# Supplementary Note: Sequential replacements in a minibinder directed at a decarboxylase from Lentibacillus

The target was 2-oxo-4-hydroxy-4-carboxy-5-ureidoimidazoline decarboxylase from Lentibacillus.

Target sequence: MIALSPKLQDLNKLDKNDFVKETGFVFEDSPWIAEIAWSSRPFSSITELHQTMVNIVEGADRNKKLALVRAHPDLAAKVNMTPESVKEQSEAGLDQLSPQERQEFLAFNQAYTHKFEFPFIVAVKENTKDDIKTAMRERIANDRETELKTALQEIYKIARYRLEAISI

Starting binder sequence: SKKTERKFKKFAKKVKKFVKKNLSQDSYIFISSLLEILFALMLRKKPEDQQDALDEAKELIKDQVQQLLANQ

This is the structural model for those sequences.
């Protein structure tokens, strides 16, 4: 018999409201995902919980998917902050942008948001500044449906990291 | 098409001149970068769709310039 982590055991015992309070934040402003996921308890692993949540999003209608993507923080919003604020946040090397690079990134974000009508989302944990620039150039060329799927994949990565952080 | 490319370049030249004269160096870099991105996106469109892309790009640039002026 393999024992579950103590945190996962606790999550499996929660009622719906408490489960949503503990896990709902992993998808921005989208508690409905955790609400539905609760019905699939008990979970044998964080991987299973994550996959359950991903499947729920994948099965949702397009408007729910768009609302989810539009609710997530725009990486470029952090670049709009004052230079002091950017220096306090070193996510994905954004505190290392030259003044010219900062304006180029903001121009890209404007063009991207104009074209797709949702923010540019990238899971920053394993990306350098150059990785992000490469992704920007490639992804702005996508059609809207392909880019929605790509943005959702990034959101699923972010959600996985957030779920793993809960179980520490 | 060469016609839409010429139109875009004429528009971009006028806009960059105006921004260089009336707005900050940061605004100039932002607008210049945005123009380059929009030009590349227009060129990826089929020739018959490029005029609509040009018109859309002009409206976005004009809106961005107005926002920059308002924030001065």
């Amino acid at each position: 018999m393999i024992a579950l982590s103590p945190k996962l055991q606790d999550l499996n015992k929660l009622d719906k409201n408490d489960f949503v309070k503990e896990t709902g934040f992993v998808f921005e402003d989208s508690p409905w995902i955790a609400e539905i996921a609760w019905s699939s308890r008990p979970f044998s692993s964080i991987t299973e919980l994550h996959q359950t949540m991903v499947n729920i999003v994948e099965g949702a209608d397009r408007n729910k998917k768009l609302a989810l993507v539009r609710a997530h923080p725009d990486l470029a919003a952090k670049v709009n902050m004052t230079p002091e604020s950017v220096k306090e946040q070193s996510e994905a090397g954004l505190d290392q942008l030259s003044p010219q690079e900062r304006q180029e990134f903001l121009a890209f974000n404007q063009a991207y948001t104009h074209k797709f009508e949702f923010p540019f989302i990238v899971a920053v944990k394993e990306n350098t500044k150059d990785d992000i620039k490469t992704a920007m150039r490639e992804r702005i060329a996508n059609d809207r449906e392909t880019e929605l799927k790509t943005a959702l994949q990034e959101i699923y990565k972010i959600a996985r990291y957030r779920l793993e952080a809960i179980s520490i | 098409s060469k016609k839409t490319e010429r139109k875009f370049k004429k528009f971009a030249k006028k806009v960059k001149k105006f921004v260089k004269k009336n707005l900050s160096q940061d605004s100039y870099i932002f607008i210049s970068s945005l123009l380059e991105i929009l030009f590349a996106l227009m060129l990826r469109k089929k020739p018959e769709d490029q005029q609509d892309a040009l018109d859309e790009a002009k409206e976005l640039i004009k809106d961005q310039v107005q926002q920059l002026l308002a924030n001065q």

The structures and binding effects described here were computed, not measured.

## Trial 1: p.Leu41Arg/p.Glu56Met

The double replacement p.Leu41Arg/p.Glu56Met scored far below the starting design, which remained the running best. On binder helix 2, Leu41 had rested against target Ile140; on helix 3, Glu56 had hydrogen-bonded to target His114. The variant could not be placed reliably, so its own contacts are unknown. One plausible reason is that arginine's charge suited nonpolar Ile140 poorly, but the two changes were not separated.

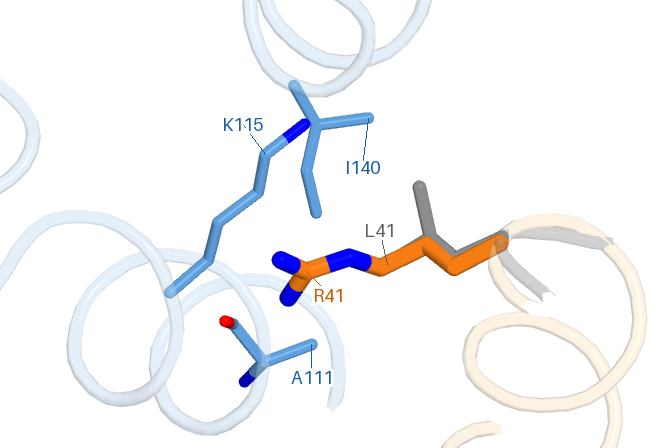
Close-up of p.Leu41Arg laid onto the earlier design's pose, with the old side chain gray, the new one orange, and target residues Ala111, Lys115 and Ile140 blue. Dashes in these pictures mark polar contacts in a single prediction; the description keeps to bonds found in a majority of the models.

## Trial 2: p.Phe30Asn/p.Ser33Tyr

With p.Phe30Asn/p.Ser33Tyr, the design scored far below the running best, and the starting design was kept. Phe30, on helix 2, had lain against target Gln103, Leu106, Ala107 and Gln110, while Ser33 on the same helix had touched target Glu104. No trustworthy placement emerged for the variant. Asparagine is smaller and more polar than phenylalanine, which probably left Leu106 and Ala107 poorly covered; the part played by Tyr33 is unclear.

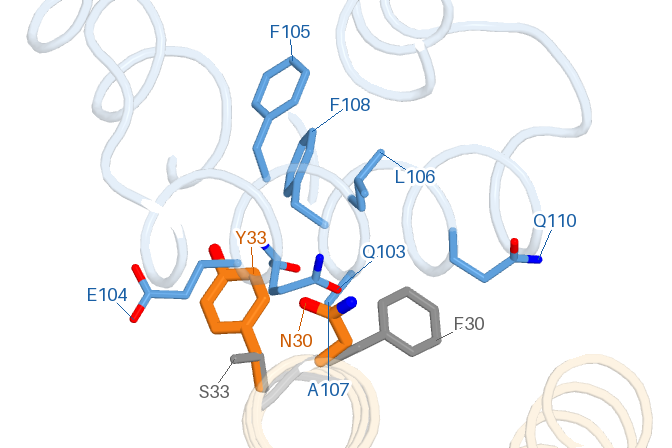
Close-up of p.Phe30Asn and p.Ser33Tyr laid onto the earlier design's pose, near target residues Gln103, Glu104, Leu106, Ala107 and Gln110.

## Trial 3: p.Phe30Tyr/p.Gln66Glu

Together, p.Phe30Tyr/p.Gln66Glu scored far above the running best and replaced it. Tyr30 kept the aromatic ring and the contacts with target Gln103, Leu106 and Ala107, although the one with Gln110 was no longer seen. Residue 66, on helix 3, had no steady target contact before or after. These contacts do not explain so large a predicted gain, and neither replacement can be given the credit alone.

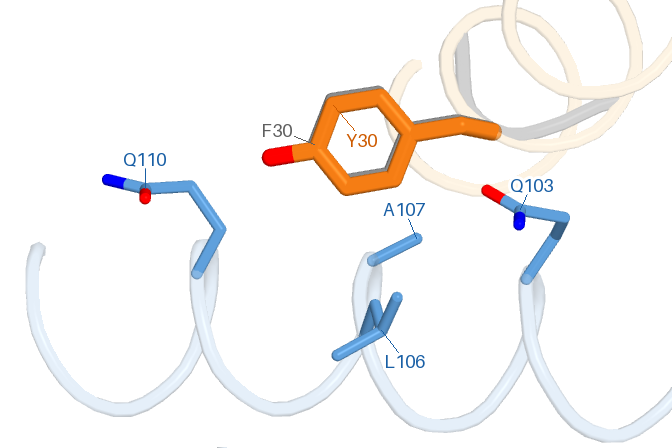
Close-up of p.Phe30Tyr with target residues Gln103, Leu106, Ala107 and Gln110.

## Trial 4: p.Asp26Gln/p.Leu41Val

The pair p.Asp26Gln/p.Leu41Val scored far below the running best, so the design carrying Tyr30 and Glu66 stayed in place. Both positions are on helix 2, and both kept their partners: Gln26 still met target Gln103, and Val41 still met target Ile140. Binder Ile37 even gained a contact with target Ala107. The contact pattern therefore gives no clear reason for the predicted loss, though valine offers less nonpolar surface than leucine.

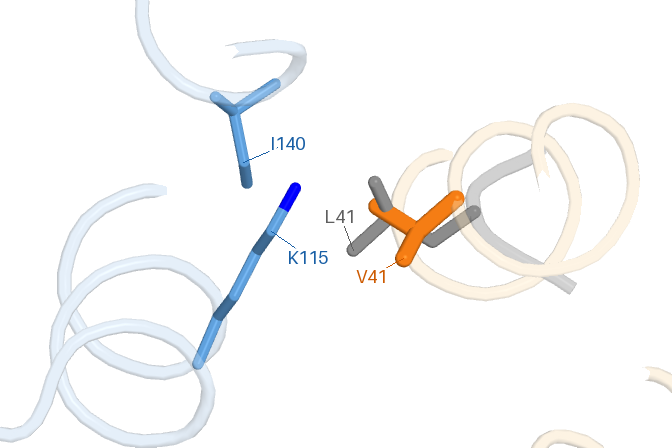
Close-up of p.Leu41Val with target residues Lys115 and Ile140.

## Trial 5: p.Leu34Glu/p.Glu56Ile

Scoring far below the running best, p.Leu34Glu/p.Glu56Ile was not carried forward. Leu34, on helix 2, had packed against target Ala107, Gln110 and Ala111, and Glu56 had supplied the hydrogen bond to target His114. The model gave no dependable arrangement for the new pair. A negative charge facing the two alanines was a likely burden, but isoleucine also could not replace the side-chain hydrogen bond of Glu56, and the trial does not divide the blame.

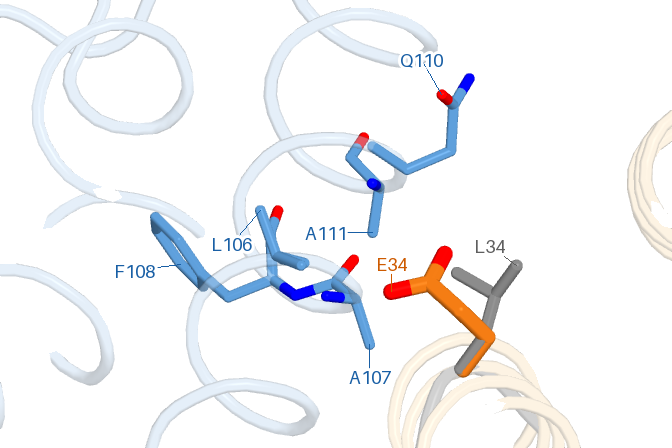
Close-up of p.Leu34Glu laid onto the earlier design's pose, near target residues Leu106, Ala107, Phe108, Gln110 and Ala111.

## Trial 6: p.Ile29Glu/p.Leu41Phe

The replacements p.Ile29Glu/p.Leu41Phe scored far below the running best, which was unchanged. Ile29 had used its nonpolar side chain against target Gln100 and Gln103 from helix 2; further along that helix, Leu41 had met target Ile140. Neither new contact set could be read with confidence. Phenylalanine stayed nonpolar but was larger, whereas glutamate brought charge, so the loss of nonpolar surface at position 29 may have mattered.

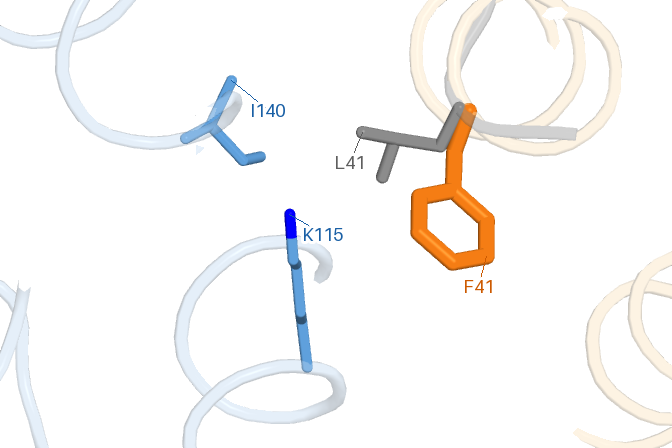
Close-up of p.Leu41Phe laid onto the earlier design's pose, near target residues Lys115 and Ile140.

## Trial 7: p.Tyr30Phe/p.Leu34Val

Restoring phenylalanine alongside a smaller neighbor, p.Tyr30Phe/p.Leu34Val scored far below the running best, which was retained. Phe30 recovered the contact with target Gln110 while keeping Gln103, Leu106 and Ala107. Val34 kept only Ala107, losing target Gln110 and Ala111. The shorter side chain at position 34 plausibly contributed to the predicted drop, but loss of the tyrosine hydroxyl group could have done so too.

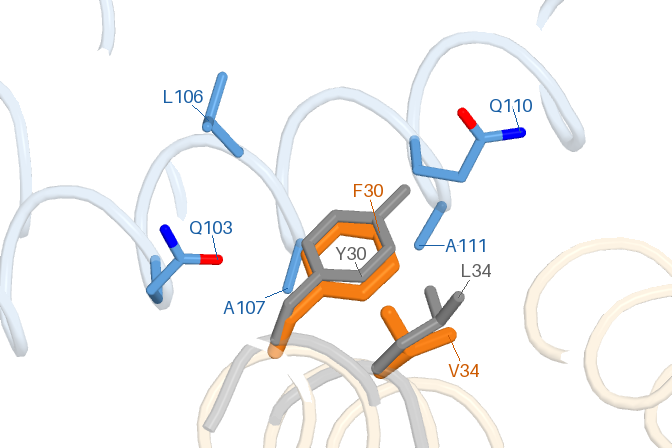
Close-up of p.Tyr30Phe and p.Leu34Val with target residues Gln103, Leu106, Ala107, Gln110 and Ala111.

## Trial 8: p.Ser33Asn/p.Leu34Gly

Neighboring replacements p.Ser33Asn/p.Leu34Gly scored far below the running best, and the earlier design was kept. Ser33 had been a small polar neighbor to target Glu104, while Leu34 had covered target Ala107, Gln110 and Ala111. The variant's position on the target was too uncertain to assign contacts. Glycine has no side chain with which to replace leucine's nonpolar cover, a probable weakness, though Asn33 was changed at the same time.

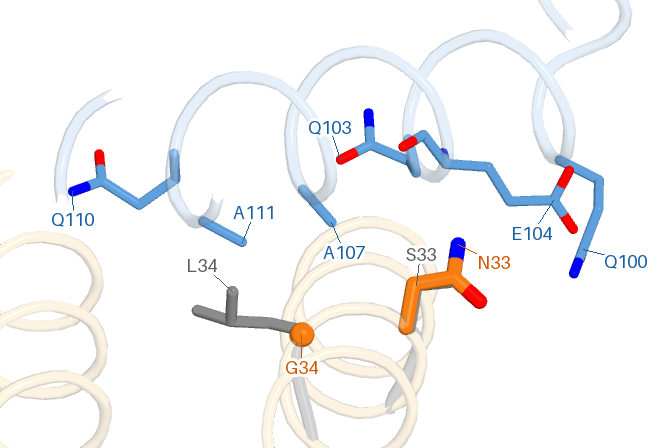
Close-up of p.Ser33Asn and p.Leu34Gly laid onto the earlier design's pose, near target residues Gln103, Glu104, Ala107, Gln110 and Ala111.

## Trial 9: p.Asp26Gln/p.Leu60Thr

Here p.Asp26Gln/p.Leu60Thr scored far below the running best and was set aside. Asp26 had met target Gln103; Leu60, on helix 3, had contacted target Gln110 and His114 in the running best. Confidence in the variant's pose was lacking. Because Gln26 had kept its partner in Trial 4, the smaller, more polar threonine is a reasonable suspect, but not a proven one.

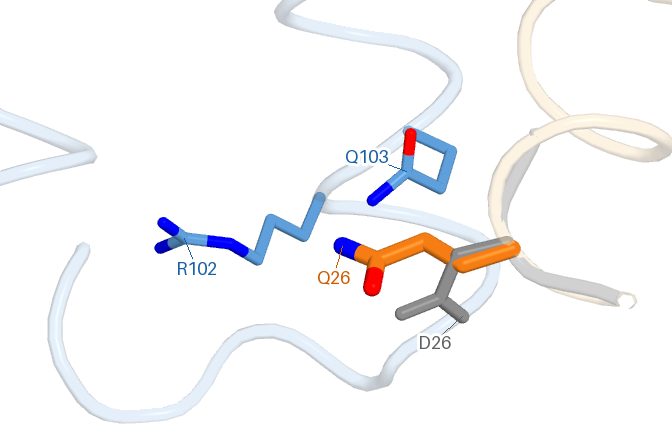
Close-up of p.Asp26Gln laid onto the earlier design's pose, near target residues Arg102 and Gln103.

## Trial 10: p.Tyr30Trp/p.Glu56Ser

The combination p.Tyr30Trp/p.Glu56Ser scored far below the running best, leaving it in place. Tyr30 had sat against target Gln103, Leu106 and Ala107, with Glu56 hydrogen-bonded to target His114. After the changes, the interface could not be modelled securely. Tryptophan is aromatic but bulkier than tyrosine, so it may have fitted poorly; serine's shorter side chain offers a competing explanation.

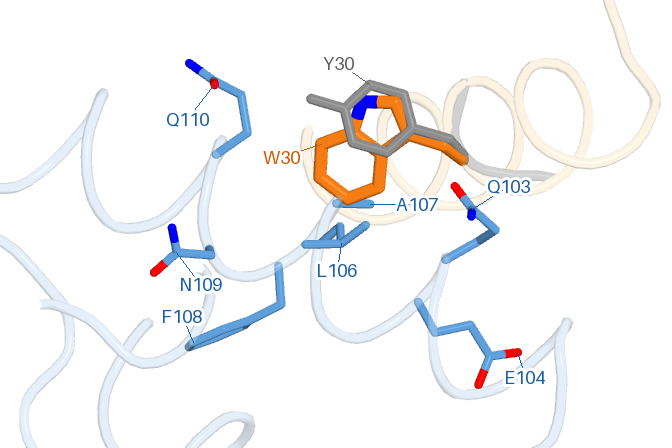
Close-up of p.Tyr30Trp laid onto the earlier design's pose, near target residues Gln103, Leu106, Ala107 and Gln110.

## Trial 11: p.Asp26Met/p.Arg44Tyr

At opposite ends of the helix 2 contact surface, p.Asp26Met/p.Arg44Tyr scored far below the running best, which did not change. Asp26 had touched target Gln103 and Arg44 had touched target Ala141. Neither relationship could be followed into the variant, whose placement was unreliable. Methionine removed the negative charge beside polar Gln103, a possible cost, but the trial cannot distinguish it from the effect of Tyr44.

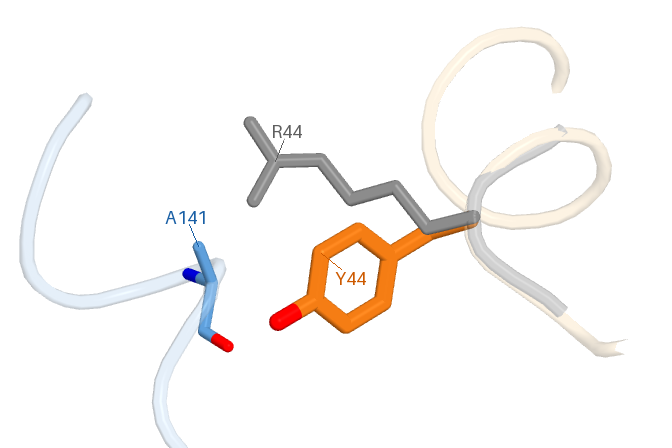
Close-up of p.Arg44Tyr laid onto the earlier design's pose, near target residue Ala141.

## Trial 12: p.Arg44Tyr/p.Leu60Ile

The pair p.Arg44Tyr/p.Leu60Ile scored below the running best, so that design was retained. Tyr44 kept the contact with target Ala141. Ile60 still met target His114 but no longer Gln110, and binder Ile37 gained target Ala107. The changed shape of the nonpolar side chain at position 60 may explain the lost contact, though not necessarily the whole predicted deficit.

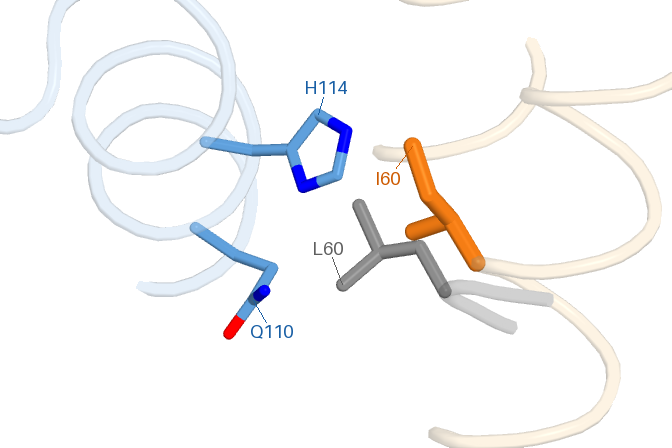
Close-up of p.Leu60Ile with target residues Gln110 and His114.

## Trial 13: p.Leu41Lys/p.Leu60Val

Replacing two leucines, p.Leu41Lys/p.Leu60Val scored far below the running best and was not adopted. Leu41 had faced target Ile140 from helix 2, and Leu60 had met target Gln110 and His114 from helix 3. The modelled complex was too uncertain to show what replaced those contacts. Lysine's positive charge was probably a poor match for nonpolar Ile140, while the smaller valine may also have contributed.

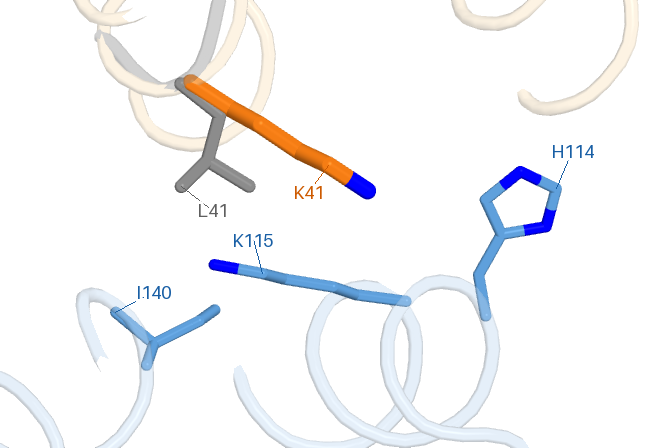
Close-up of p.Leu41Lys laid onto the earlier design's pose, near target residues His114, Lys115 and Ile140.

## Trial 14: p.Ser33Met/p.Leu41Ile

On helix 2, p.Ser33Met/p.Leu41Ile scored below the running best, which stayed as it was. Met33 kept target Glu104 and added Ala107; Ile41 held on to target Ile140; binder Ile37 also gained Ala107. More contact thus accompanied a lower predicted score. The contacts do not explain this, although replacing polar serine with nonpolar methionine beside charged Glu104 may have been unfavorable.

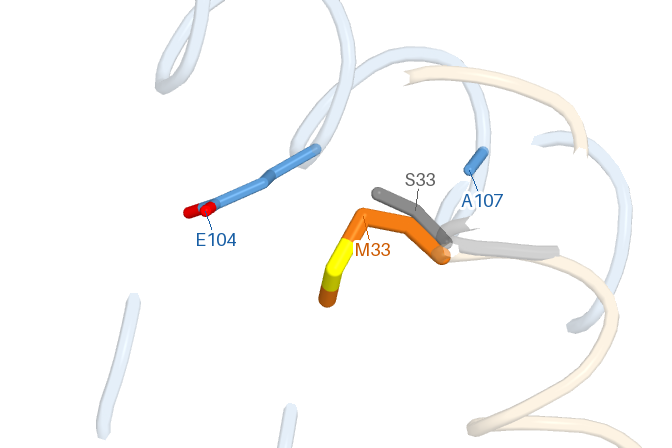
Close-up of p.Ser33Met with target residues Glu104 and Ala107.

## Trial 15: p.Leu60Ser/p.Gln64Lys

Two helix 3 replacements, p.Leu60Ser/p.Gln64Lys, scored far below the running best, and neither was kept. Leu60 had contacted target Gln110 and His114, and Gln64 had also met Gln110. No secure pose was available for the variant. Serine is smaller and more polar than leucine, so lost nonpolar cover is a likely factor; the effect of Lys64 alone remains unknown.

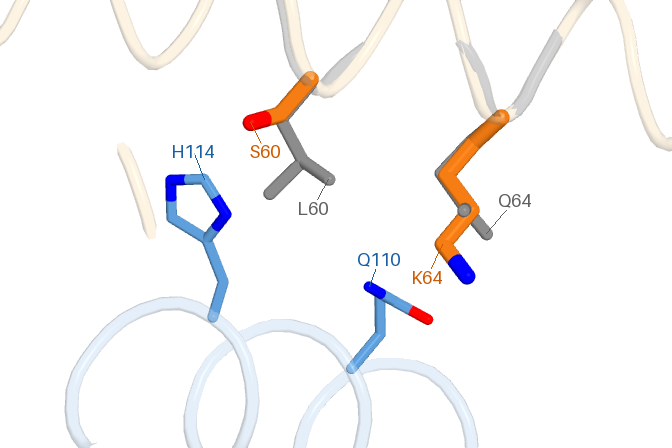
Close-up of p.Leu60Ser and p.Gln64Lys laid onto the earlier design's pose, near target residues Gln110 and His114.

## Trial 16: p.Ile29Leu/p.Tyr30Trp

The adjacent replacements p.Ile29Leu/p.Tyr30Trp scored far below the running best, which was carried on unchanged. Ile29 had met target Gln100 and Gln103; Tyr30 had met target Gln103, Leu106 and Ala107. The variant's contacts could not be established. Leucine is close to isoleucine in size and polarity, so the greater bulk of Trp30 is the more likely problem, without being isolated as the cause.

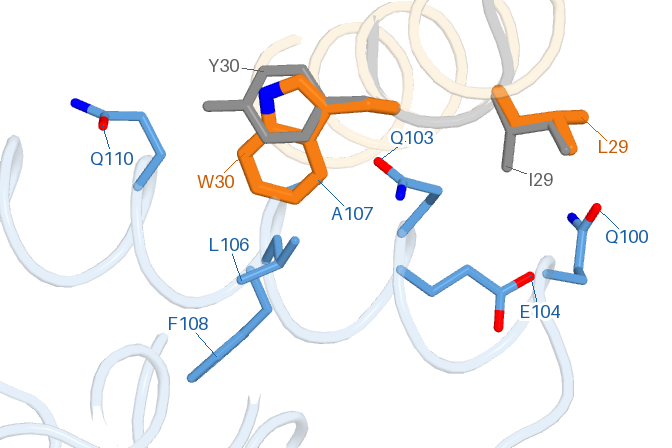
Close-up of p.Tyr30Trp and p.Ile29Leu laid onto the earlier design's pose, near target residues Gln100, Gln103, Leu106 and Ala107.

## Trial 17: p.Ile37Phe/p.Leu60Asp

Changes on two helices, p.Ile37Phe/p.Leu60Asp, scored far below the running best, so the earlier residues were kept. Ile37 had packed against target Phe108 and Ala111 from helix 2, and Leu60 against target Gln110 and His114 from helix 3. The prediction did not settle on a credible interface. Aspartate exchanged nonpolar surface for charge, which may have been costly, but Phe37's added bulk could also have contributed.

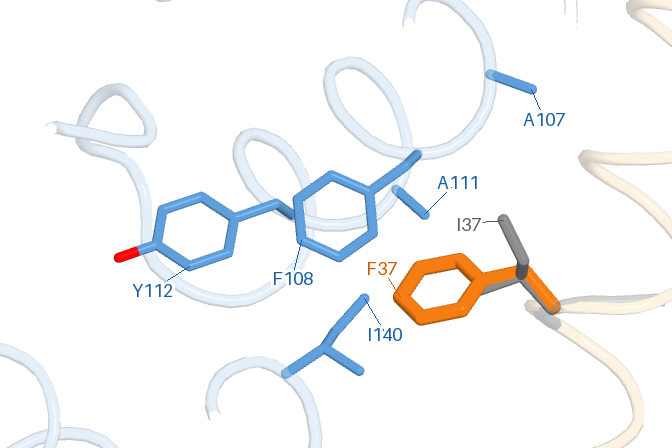
Close-up of p.Ile37Phe laid onto the earlier design's pose, near target residues Ala107, Phe108, Ala111 and Ile140.

## Trial 18: p.Phe18Tyr/p.Lys62Glu

Away from the direct contacts, p.Phe18Tyr/p.Lys62Glu scored above the running best and became the new one. Residue 18 is on helix 1 and residue 62 on helix 3; neither had a steady target contact before or after replacement. Tyrosine preserved an aromatic ring and added a hydroxyl group, while glutamate reversed lysine's charge. The contacts do not account for the predicted improvement, nor do they show which change mattered.

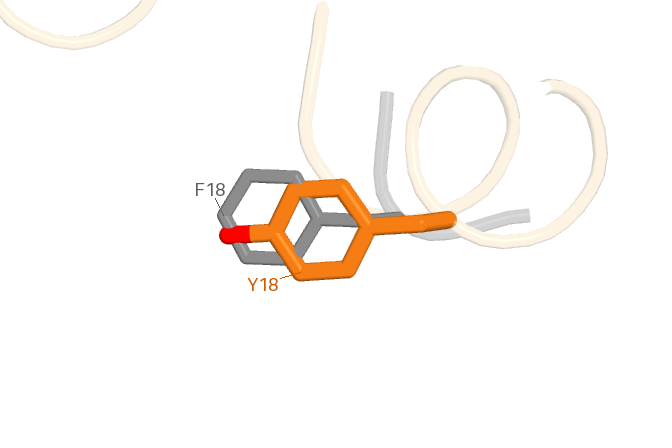
Close-up of p.Phe18Tyr, with no target residue close enough to be drawn.

## Trial 19: p.Tyr30Glu/p.Leu34Ile

The final pair, p.Tyr30Glu/p.Leu34Ile, scored far below the running best, which therefore kept Tyr30 and Leu34. Those residues had together covered target Gln103, Leu106, Ala107, Gln110 and Ala111. The variant yielded no convincing placement. Glutamate replaced an aromatic ring with a charged chain, probably a poor exchange beside Leu106 and Ala107, although Ile34 was not tested separately.

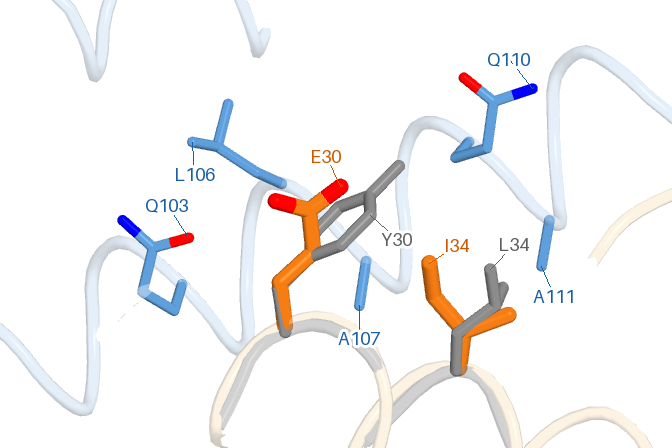
Close-up of p.Tyr30Glu and p.Leu34Ile laid onto the earlier design's pose, near target residues Gln103, Leu106, Ala107, Gln110 and Ala111.

## Final design

The best design overall was the one from Trial 18, carrying p.Phe18Tyr/p.Phe30Tyr/p.Lys62Glu/p.Gln66Glu. It scored far above the starting design, and its interface was predicted with confidence.

Final binder sequence: SKKTERKFKKFAKKVKKYVKKNLSQDSYIYISSLLEILFALMLRKKPEDQQDALDEAKELIEDQVEQLLANQ

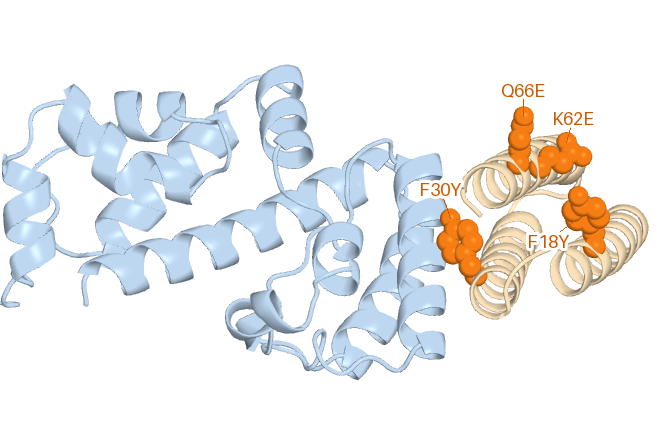
The whole final complex, with the target pale blue, the binder pale orange, and the side chains that differ from the start shown as orange spheres.

## What this target wants from a binder

The predictions favor a helix 2 whose nonpolar side chains cover the target's helical surface. Ile29 served Gln100 and Gln103, Leu34 served Ala107, Gln110 and Ala111, Ile37 served Phe108 and Ala111, and Leu41 served Ile140. At position 30, they favor tyrosine against Gln103, Leu106 and Ala107; every later replacement there scored lower, but always with a second change.

Polar positions complete the surface: Asp26 beside Gln103, Ser33 beside Glu104, and Arg44 beside Ala141. On helix 3, Glu56 hydrogen-bonded to His114, Leu60 gave nonpolar contact to His114, and Gln64 met Gln110. All replacements tested at these positions were in lower-scoring pairs, so retaining the original residues is the cautious choice, not a proven requirement.

The predictions advise against putting charge at positions 29, 30, 34, 41 or 60, shrinking Leu34 or Leu60, or enlarging residue 30 to tryptophan. Even similar nonpolar replacements appeared in losing pairs, and an added contact between Ile37 and Ala107 did not ensure a better score. Finally, positions without steady target contact deserve attention: Tyr18, Glu62 and Glu66 all arrived in improving pairs, though their separate effects remain unknown.